# Mutating a minibinder against a Notoacmeibacter response regulator

The target is a response regulator from Notoacmeibacter, or possibly one domain of it.

Target sequence: MMTFLFKNILIVEDEMLIAMDAEESLESAGHGVVKVARTVSEALSILREQVVDAALLDFNLPDGTSIPIARWLEEHGVPYAIVTSQSPRHLFRENLPRSPIYQKPSDYAAIAQDLARAA

Starting binder sequence: PPPMTEEQREKFFEALRDFQRAVEEKEESGEPLSPEEEEELRRLYERAKKELRKWHRANPDARIDWSEVRARLRRERAAQ

In silico complex, binder last:
Amino acid sequence: MMTFLFKNILIVEDEMLIAMDAEESLESAGHGVVKVARTVSEALSILREQVVDAALLDFNLPDGTSIPIARWLEEHGVPYAIVTSQSPRHLFRENLPRSPIYQKPSDYAAIAQDLARAA
Amino acid sequence: PPPMTEEQREKFFEALRDFQRAVEEKEESGEPLSPEEEEELRRLYERAKKELRKWHRANPDARIDWSEVRARLRRERAAQ
Repeated sequence: MMTFLFKNILIVEDEMLIAMDAEESLESAGHGVVKVARTVSEALSILREQVVDAALLDFNLPDGTSIPIARWLEEHGVPYAIVTSQSPRHLFRENLPRSPIYQKPSDYAAIAQDLARAA
Repeated sequence: PPPMTEEQREKFFEALRDFQRAVEEKEESGEPLSPEEEEELRRLYERAKKELRKWHRANPDARIDWSEVRARLRRERAAQ
């Protein structure tokens, strides 16, 4: 049975081993990963220049939170999830975008599947 | 799936260590990558991903504790 697969996932994560784990998990599930970004500014640059059909965002990045990335994605109708080391309840009080929030460690392929179902 | 042997677990950690060390050394140098260095990083990255796939197949209900992995890698580097 075929499942919906994203072709151009953007991963935004500054810890390279975690980013590699995410990329491997997504690719093993049949998704395409277009880029890994390590900062907010890098992620926004990629979004302006390349087709992205889903995104997985760490919340805290070296140059700020991923909130500007999330707002861009919402404005352009691109599904995304936040994956964070913090408790999701703690982040709720920060007026976060309306998105799924997952706590690390996470199953990135399962998150992508959840996004595909909600889209 | 059969559990990983000690040899397989050691290959997993070795692949992760080799990739992480190469990334850290290039970040510390600040110099642009040569084409040869880019290809070597690509090989290390792909090898580590292959070992991650094997680990996940052997441990389908477990998730990697990256804080513990990073701590282990830091201890190994400090001992050198």

Every structure here is a model, and every effect on binding comes from computation rather than experiment.

## Helices 2 and 3 and the loop between them

Trial 1. What happens when the starting binder, our first parent sequence, changes from W to Q at position 66?

Result: Predicted binding is about the same, and the parent sequence stays. In the binder's helix 3, W66 rests against target L17, I18 and D21 and hydrogen bonds to D21. Glutamine gives up the packing against D21 but keeps the hydrogen bond and still reaches L17 and I18, which may be why the large ring can go. Elsewhere, binder Y45 meets target M16 and binder R53 forms a salt bridge with target E27, while binder E46 nears the like charge of target E23.

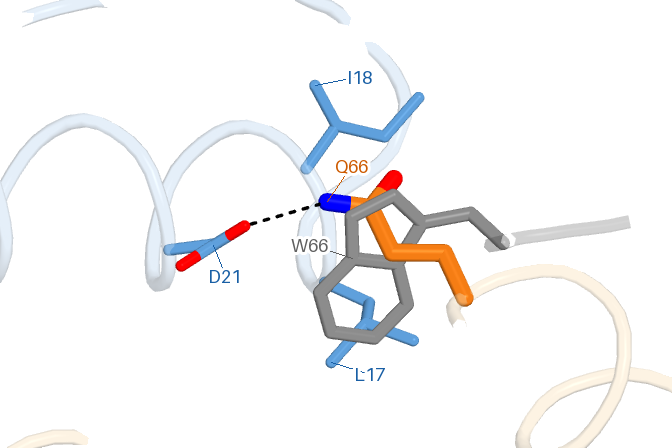
W to Q at position 66, with the old side chain in gray, the new one in orange and target L17, I18 and D21 in blue. Only one of the repeated predictions is pictured each time, with dashes for its possible hydrogen bonds; a bond that most other predictions lack is treated as absent in the text.

Trial 2. How does K to I at position 49, in helix 2, affect the binder?

Result: The mutation is predicted to weaken binding. Lysine lays its carbon chain against target M20 and E24, while its charged tip forms salt bridges with E23 and E27. Isoleucine keeps only the M20 contact. The binder also shifts, bringing its Y45 against target A19 but separating its R53 from target E24. Losing a positive charge beside this acidic patch is a likely cause.

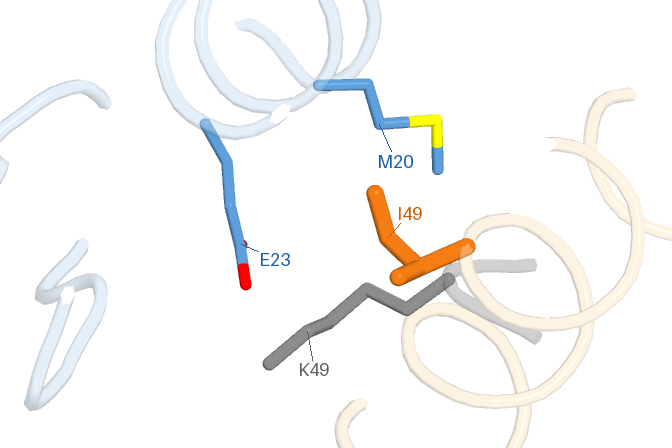
K to I at position 49 near target M20 and E23, with the old binder laid onto the new pose.

Trial 3. What does R to L at position 63, in the binder's loop, do?

Result: It comes out ahead in the prediction, and L63 joins the parent sequence. Arginine touches only target P105, whereas leucine lies along P105, S106 and D107. A compact, nonpolar side chain seems to fit this target loop better than a long, charged one. Although target D107 is acidic, the arginine has no salt bridge with it to lose.

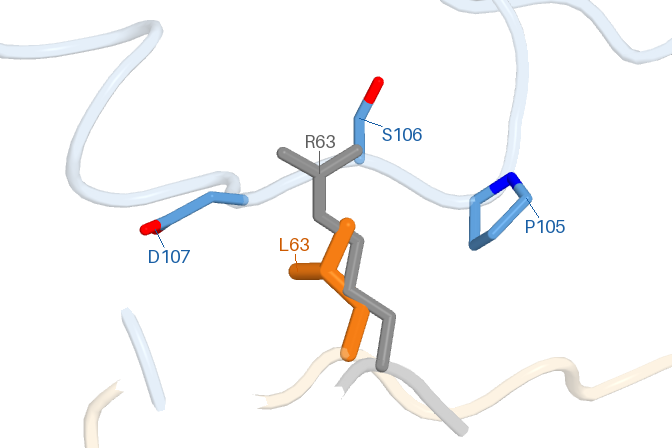
R to L at position 63, beside target P105, S106 and D107.

Trial 4. Back in helix 3, what about W to H at position 66?

Result: This variant comes out behind in the prediction. Histidine keeps the contacts with target I18 and D21, including the hydrogen bond, but loses target L17, as does binder F19. Since glutamine holds on to L17 and is tolerated, reaching that leucine may matter more here than having an aromatic ring.

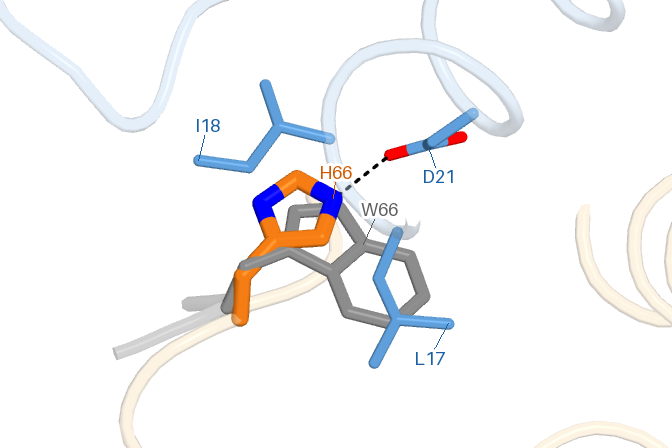
W to H at position 66, with target L17, I18 and D21.

Trial 5. How does helix 2 respond to A to R at position 48?

Result: The mutation is predicted to be very harmful. The small alanine sits directly against target M20, and with arginine in its place the binder cannot be positioned reliably. There are no trustworthy new contacts to read, but a long, charged side chain probably has no room in this spot.

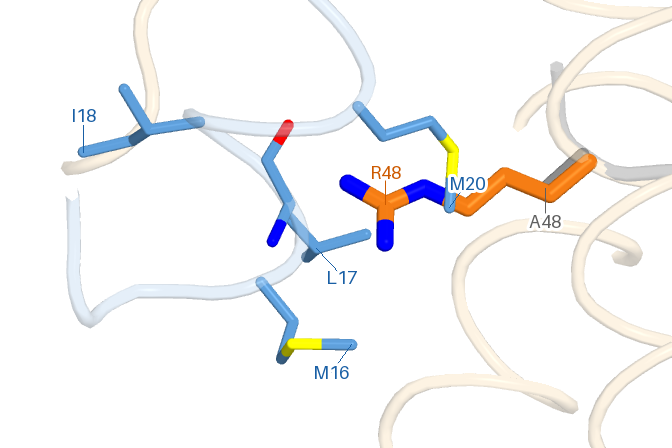
A to R at position 48, with the variant laid onto the earlier pose beside target M16, L17, I18 and M20.

Trial 6. What follows from R to Q at position 70, in helix 3?

Result: The change is predicted to be harmless, though with no gain it is not kept. Arginine's salt bridge with target E15 becomes a hydrogen bond from glutamine. A neutral polar partner appears to serve this loop glutamate about as well as a charged one.

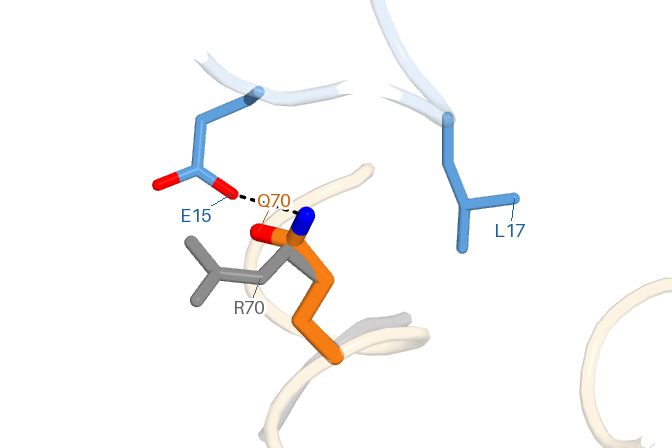
R to Q at position 70, near target E15 and L17.

Trial 7. And H to Q at position 56, in helix 2?

Result: Predicted binding weakens sharply. Histidine hydrogen bonds to target D21, and glutamine keeps that bond while adding one to target S25. The contacts do not explain the loss, a reminder that an extra hydrogen bond in a model need not make a better interface.

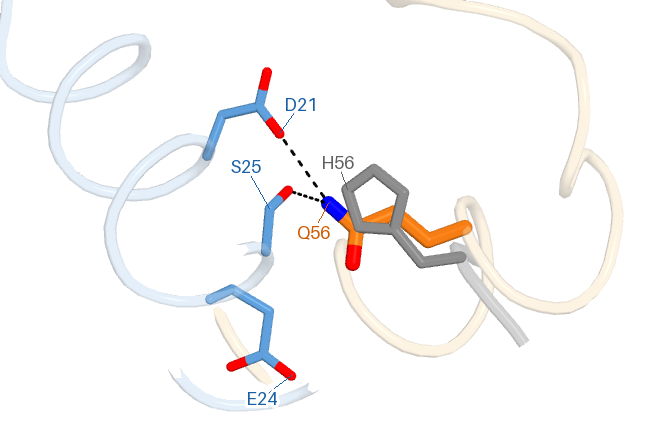
H to Q at position 56, with target D21, E24 and S25.

## Helix 1 beside target M16 and R38

Trial 8. What is the effect of V to F at position 23?

Result: The mutation is predicted to strengthen binding, so the parent sequence now carries F23 along with L63. Valine makes no consistent contact with the target, but phenylalanine reaches M16 and R38. Its broad ring can lie against both a methionine and the long side chain of an arginine, so the gain plausibly comes from extending the interface.

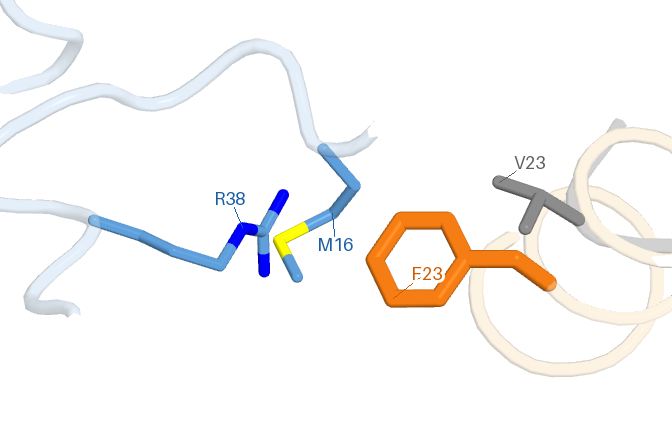
V to F at position 23, beside target M16 and R38.

Trial 9. How does F to K at position 23 compare?

Result: Lysine comes out behind the new parent sequence in the prediction. Its carbon chain still touches target M16, but the packing against target R38 gives way to a close approach between positive charges. Repulsion, the loss of the ring's surface or both could be responsible, and F23 stays.

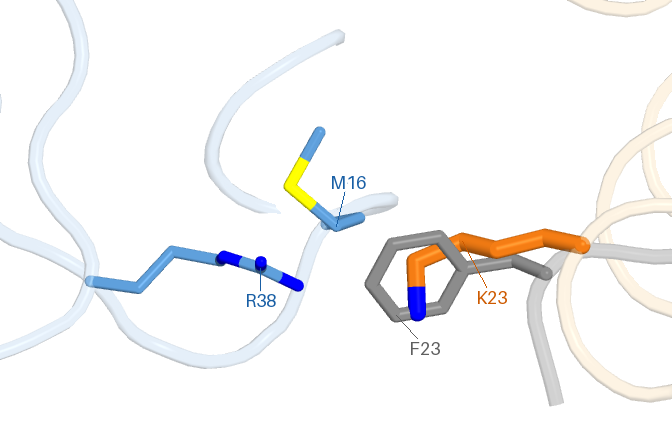
F to K at position 23, with target M16 and R38.

## Helix 2 along the target helix

Trial 10. What comes of L to I at position 52?

Result: The prediction is essentially level, so leucine remains. Both isomers sit against target M20 and D21, and isoleucine also touches E24. Meanwhile, binder L16 replaces binder F19 against target L17. The site seems to accept different branching when size and nonpolar character are preserved.

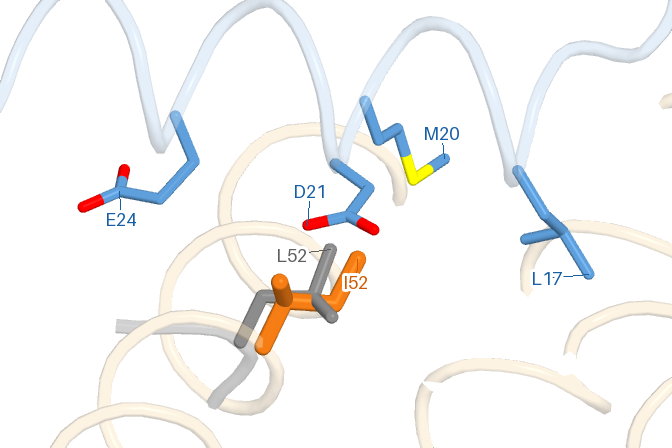
L to I at position 52, among target L17, M20, D21 and E24.

Trial 11. Where does Y to W at position 45 leave the design?

Result: Predicted binding hardly changes, and the parent sequence keeps tyrosine. Y45 covers target M16 and M20 and hydrogen bonds to E23. Tryptophan does the same and adds packing against target A19 and E23, although binder E46 now lies near the negative charge of E23. Either large ring with a hydrogen bond donor appears adequate.

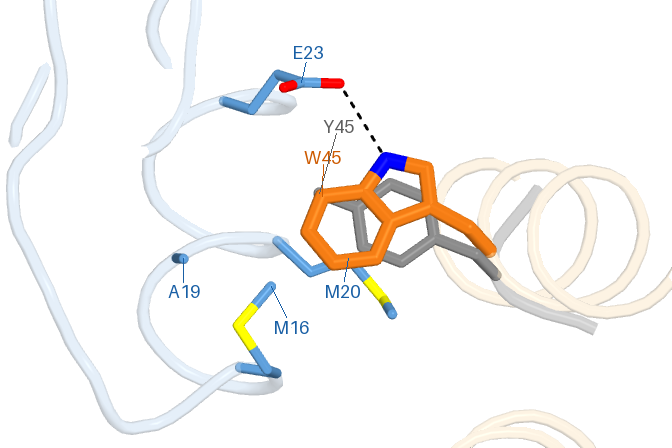
Y to W at position 45, with target M16, A19, M20 and E23.

Trial 12. What happens with H to E at position 56?

Result: The variant falls far behind in the prediction. The hydrogen bond to target D21 disappears, and glutamate bonds to S25 while placing its negative charge near D21 and E24. Repulsion probably contributes. Neutral glutamine also fares badly here, however, so something particular to histidine, perhaps its shape, seems to matter.

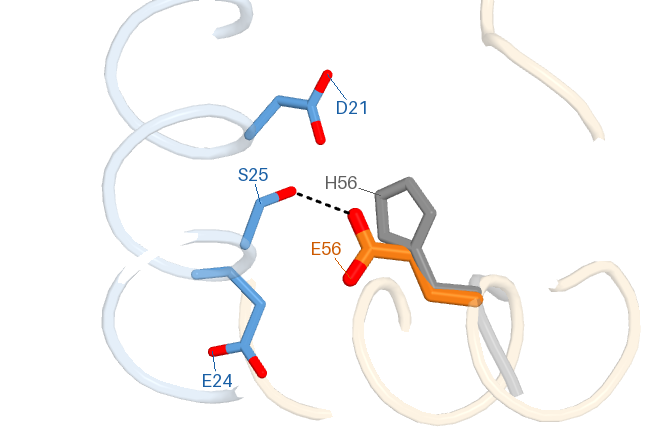
H to E at position 56, near target D21, E24 and S25.

Trial 13. How does A to L at position 48 fare?

Result: It is predicted to weaken binding greatly. Leucine touches target M20 just as alanine does, but contacts change over in helix 1. Binder Q20 loses target L17 and binder F23 loses target R38, while binder L16 gains L17. Together with the arginine trial, this suggests that bulk at position 48 disturbs how the binder sits, even without a charge.

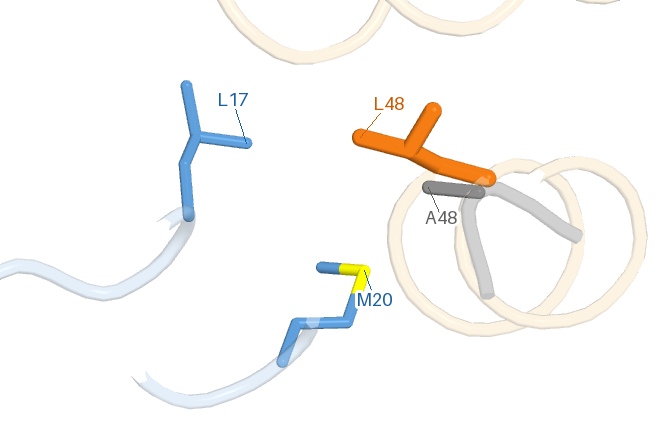
A to L at position 48, beside target L17 and M20.

## Contacts with target E15 and L17

Trial 14. What does R to H at position 70 change?

Result: The two designs come out about even in the prediction, and R70 stays. In the current parent sequence, arginine is modelled simply resting against target E15. Histidine keeps that contact and adds a hydrogen bond, while binder W66 loses its bond to target D21 and binder L16 meets target L17. As with glutamine, a full positive charge looks optional here.

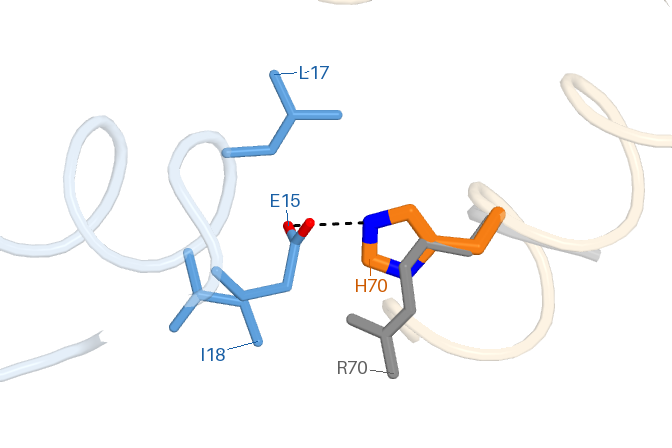
R to H at position 70, with target E15, L17 and I18.

Trial 15. What about Q to R at position 20, in helix 1?

Result: This mutation is predicted to be harmful. Glutamine lies against target L17, whereas arginine only grazes it, and binder F19 loses its contact with L17 too. Poorer coverage of this nonpolar residue is a reasonable explanation, and it echoes the histidine trial at position 66.

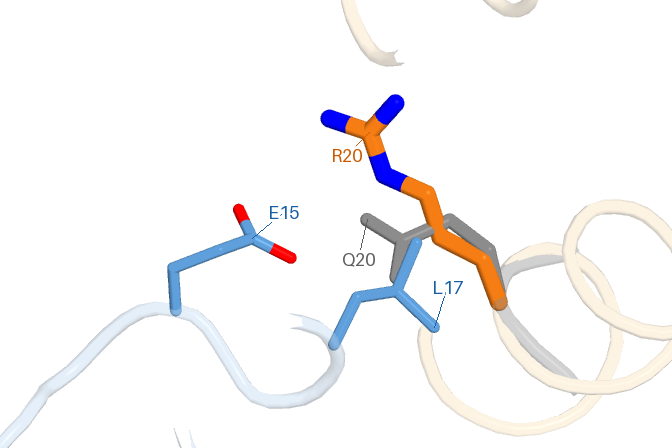
Q to R at position 20, near target E15 and L17.

## Around target M20

Trial 16. How does the binder respond to Y to L at position 45?

Result: Binding is predicted to be much weaker. Leucine retains target M20 but loses tyrosine's contact with M16 and cannot hydrogen bond to E23. Binder F19 also comes away from target M20. Given that tryptophan is tolerated, this site probably needs the reach of a large ring, its polar group or both.

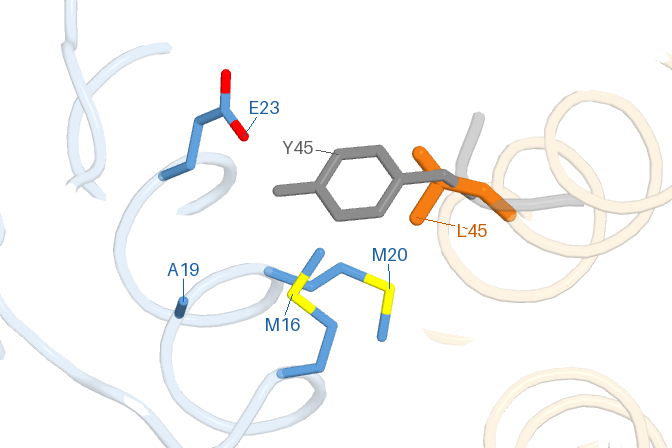
Y to L at position 45, with target M16, A19, M20 and E23.

Trial 17. What is the effect of K to E at position 49?

Result: The prediction puts this variant far behind. Lysine lies against target M20, E23 and E24 and forms salt bridges with E23 and E27. With glutamate, no dependable arrangement of the complex emerges. Removing the charge with isoleucine hurts and reversing it hurts more, which fits an acidic patch that favors a positive partner.

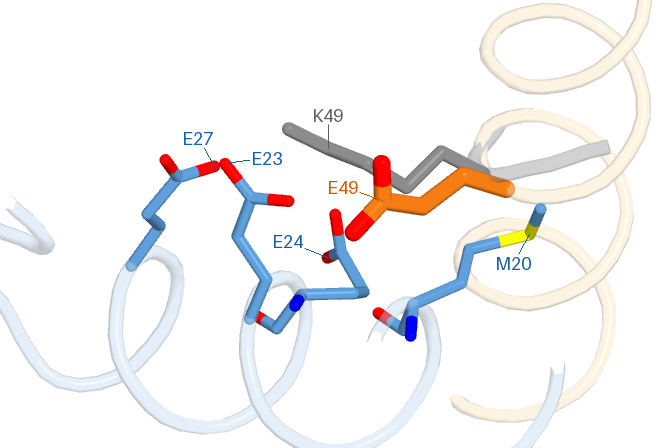
K to E at position 49, with the variant laid onto the earlier pose near target M20, E23, E24 and E27.

Trial 18. What follows from L to D at position 52?

Result: Aspartate is predicted to be severely harmful. Leucine nestles against target M20 and D21, but the variant's placement on the target is too uncertain to interpret. Aspartate would presumably take nonpolar cover from M20 and bring a negative charge next to D21, both of which the tolerated isoleucine avoids.

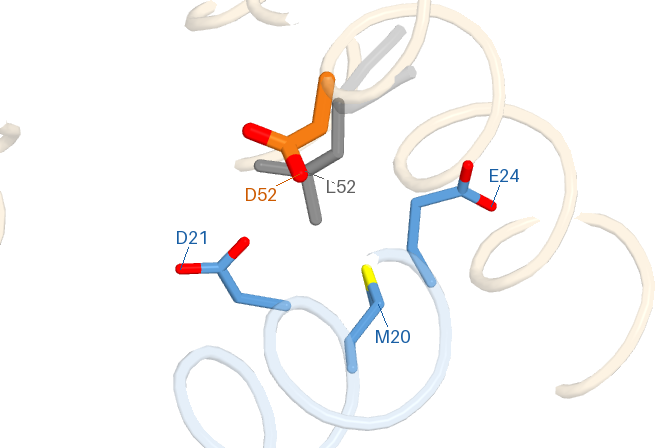
L to D at position 52, with the variant laid onto the earlier pose beside target M20, D21 and E24.

Trial 19. What does A to G at position 48 do?

Result: The mutation is predicted to be helpful, and G48 enters the parent sequence. Without alanine's methyl group, the residue only brushes target M20. Binder L16 also replaces binder F19 against target L17, though the same swap brings no gain in trial 10. Glycine usually costs a helix some stability, but the poor showing of leucine and arginine suggests that room for M20 matters more here.

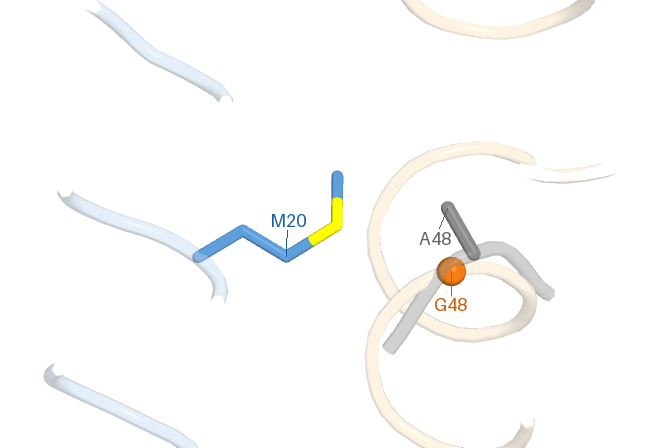
A to G at position 48, beside target M20.

## The whole interface

The best design combines R to L at position 63, V to F at position 23 and A to G at position 48. It comes out far ahead of the starting binder in the prediction, and its interface is modelled with confidence.

Final binder sequence: PPPMTEEQREKFFEALRDFQRAFEEKEESGEPLSPEEEEELRRLYERGKKELRKWHRANPDALIDWSEVRARLRRERAAQ

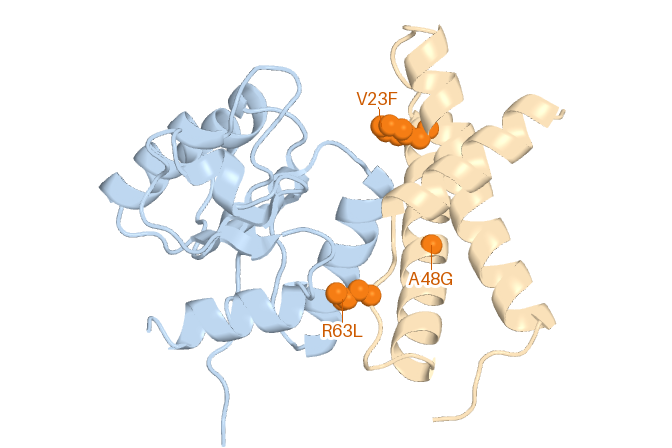
The final complex, with the target in pale blue, the binder in pale orange and the side chains that differ from the start as orange spheres.

## What this target wants from a binder

The predictions favor a binder that covers the target's nonpolar M16, L17 and M20 without crowding them. On helix 2, that means a tiny residue at position 48, with glycine the best tried, tyrosine or tryptophan at 45, and leucine or isoleucine at 52. On helix 1, L16, F19 and Q20 add cover, and phenylalanine at 23 extends it to target R38.

For the target's acidic residues, the models favor lysine at binder position 49, facing E23 and E27, and histidine at 56, facing D21. Binder position 66 accepts tryptophan or glutamine, both of which reach target L17 and bond to D21. Leucine at 63 suits the target loop from P105 to D107, while position 70 tolerates arginine, glutamine or histidine.

The predictions argue against bulk at binder position 48, negative charge at 49, 52 or 56, lysine at 23 and arginine at 20. They also disfavor leucine at 45, isoleucine at 49, glutamine at 56 and histidine at 66, even though each keeps at least part of the original contact.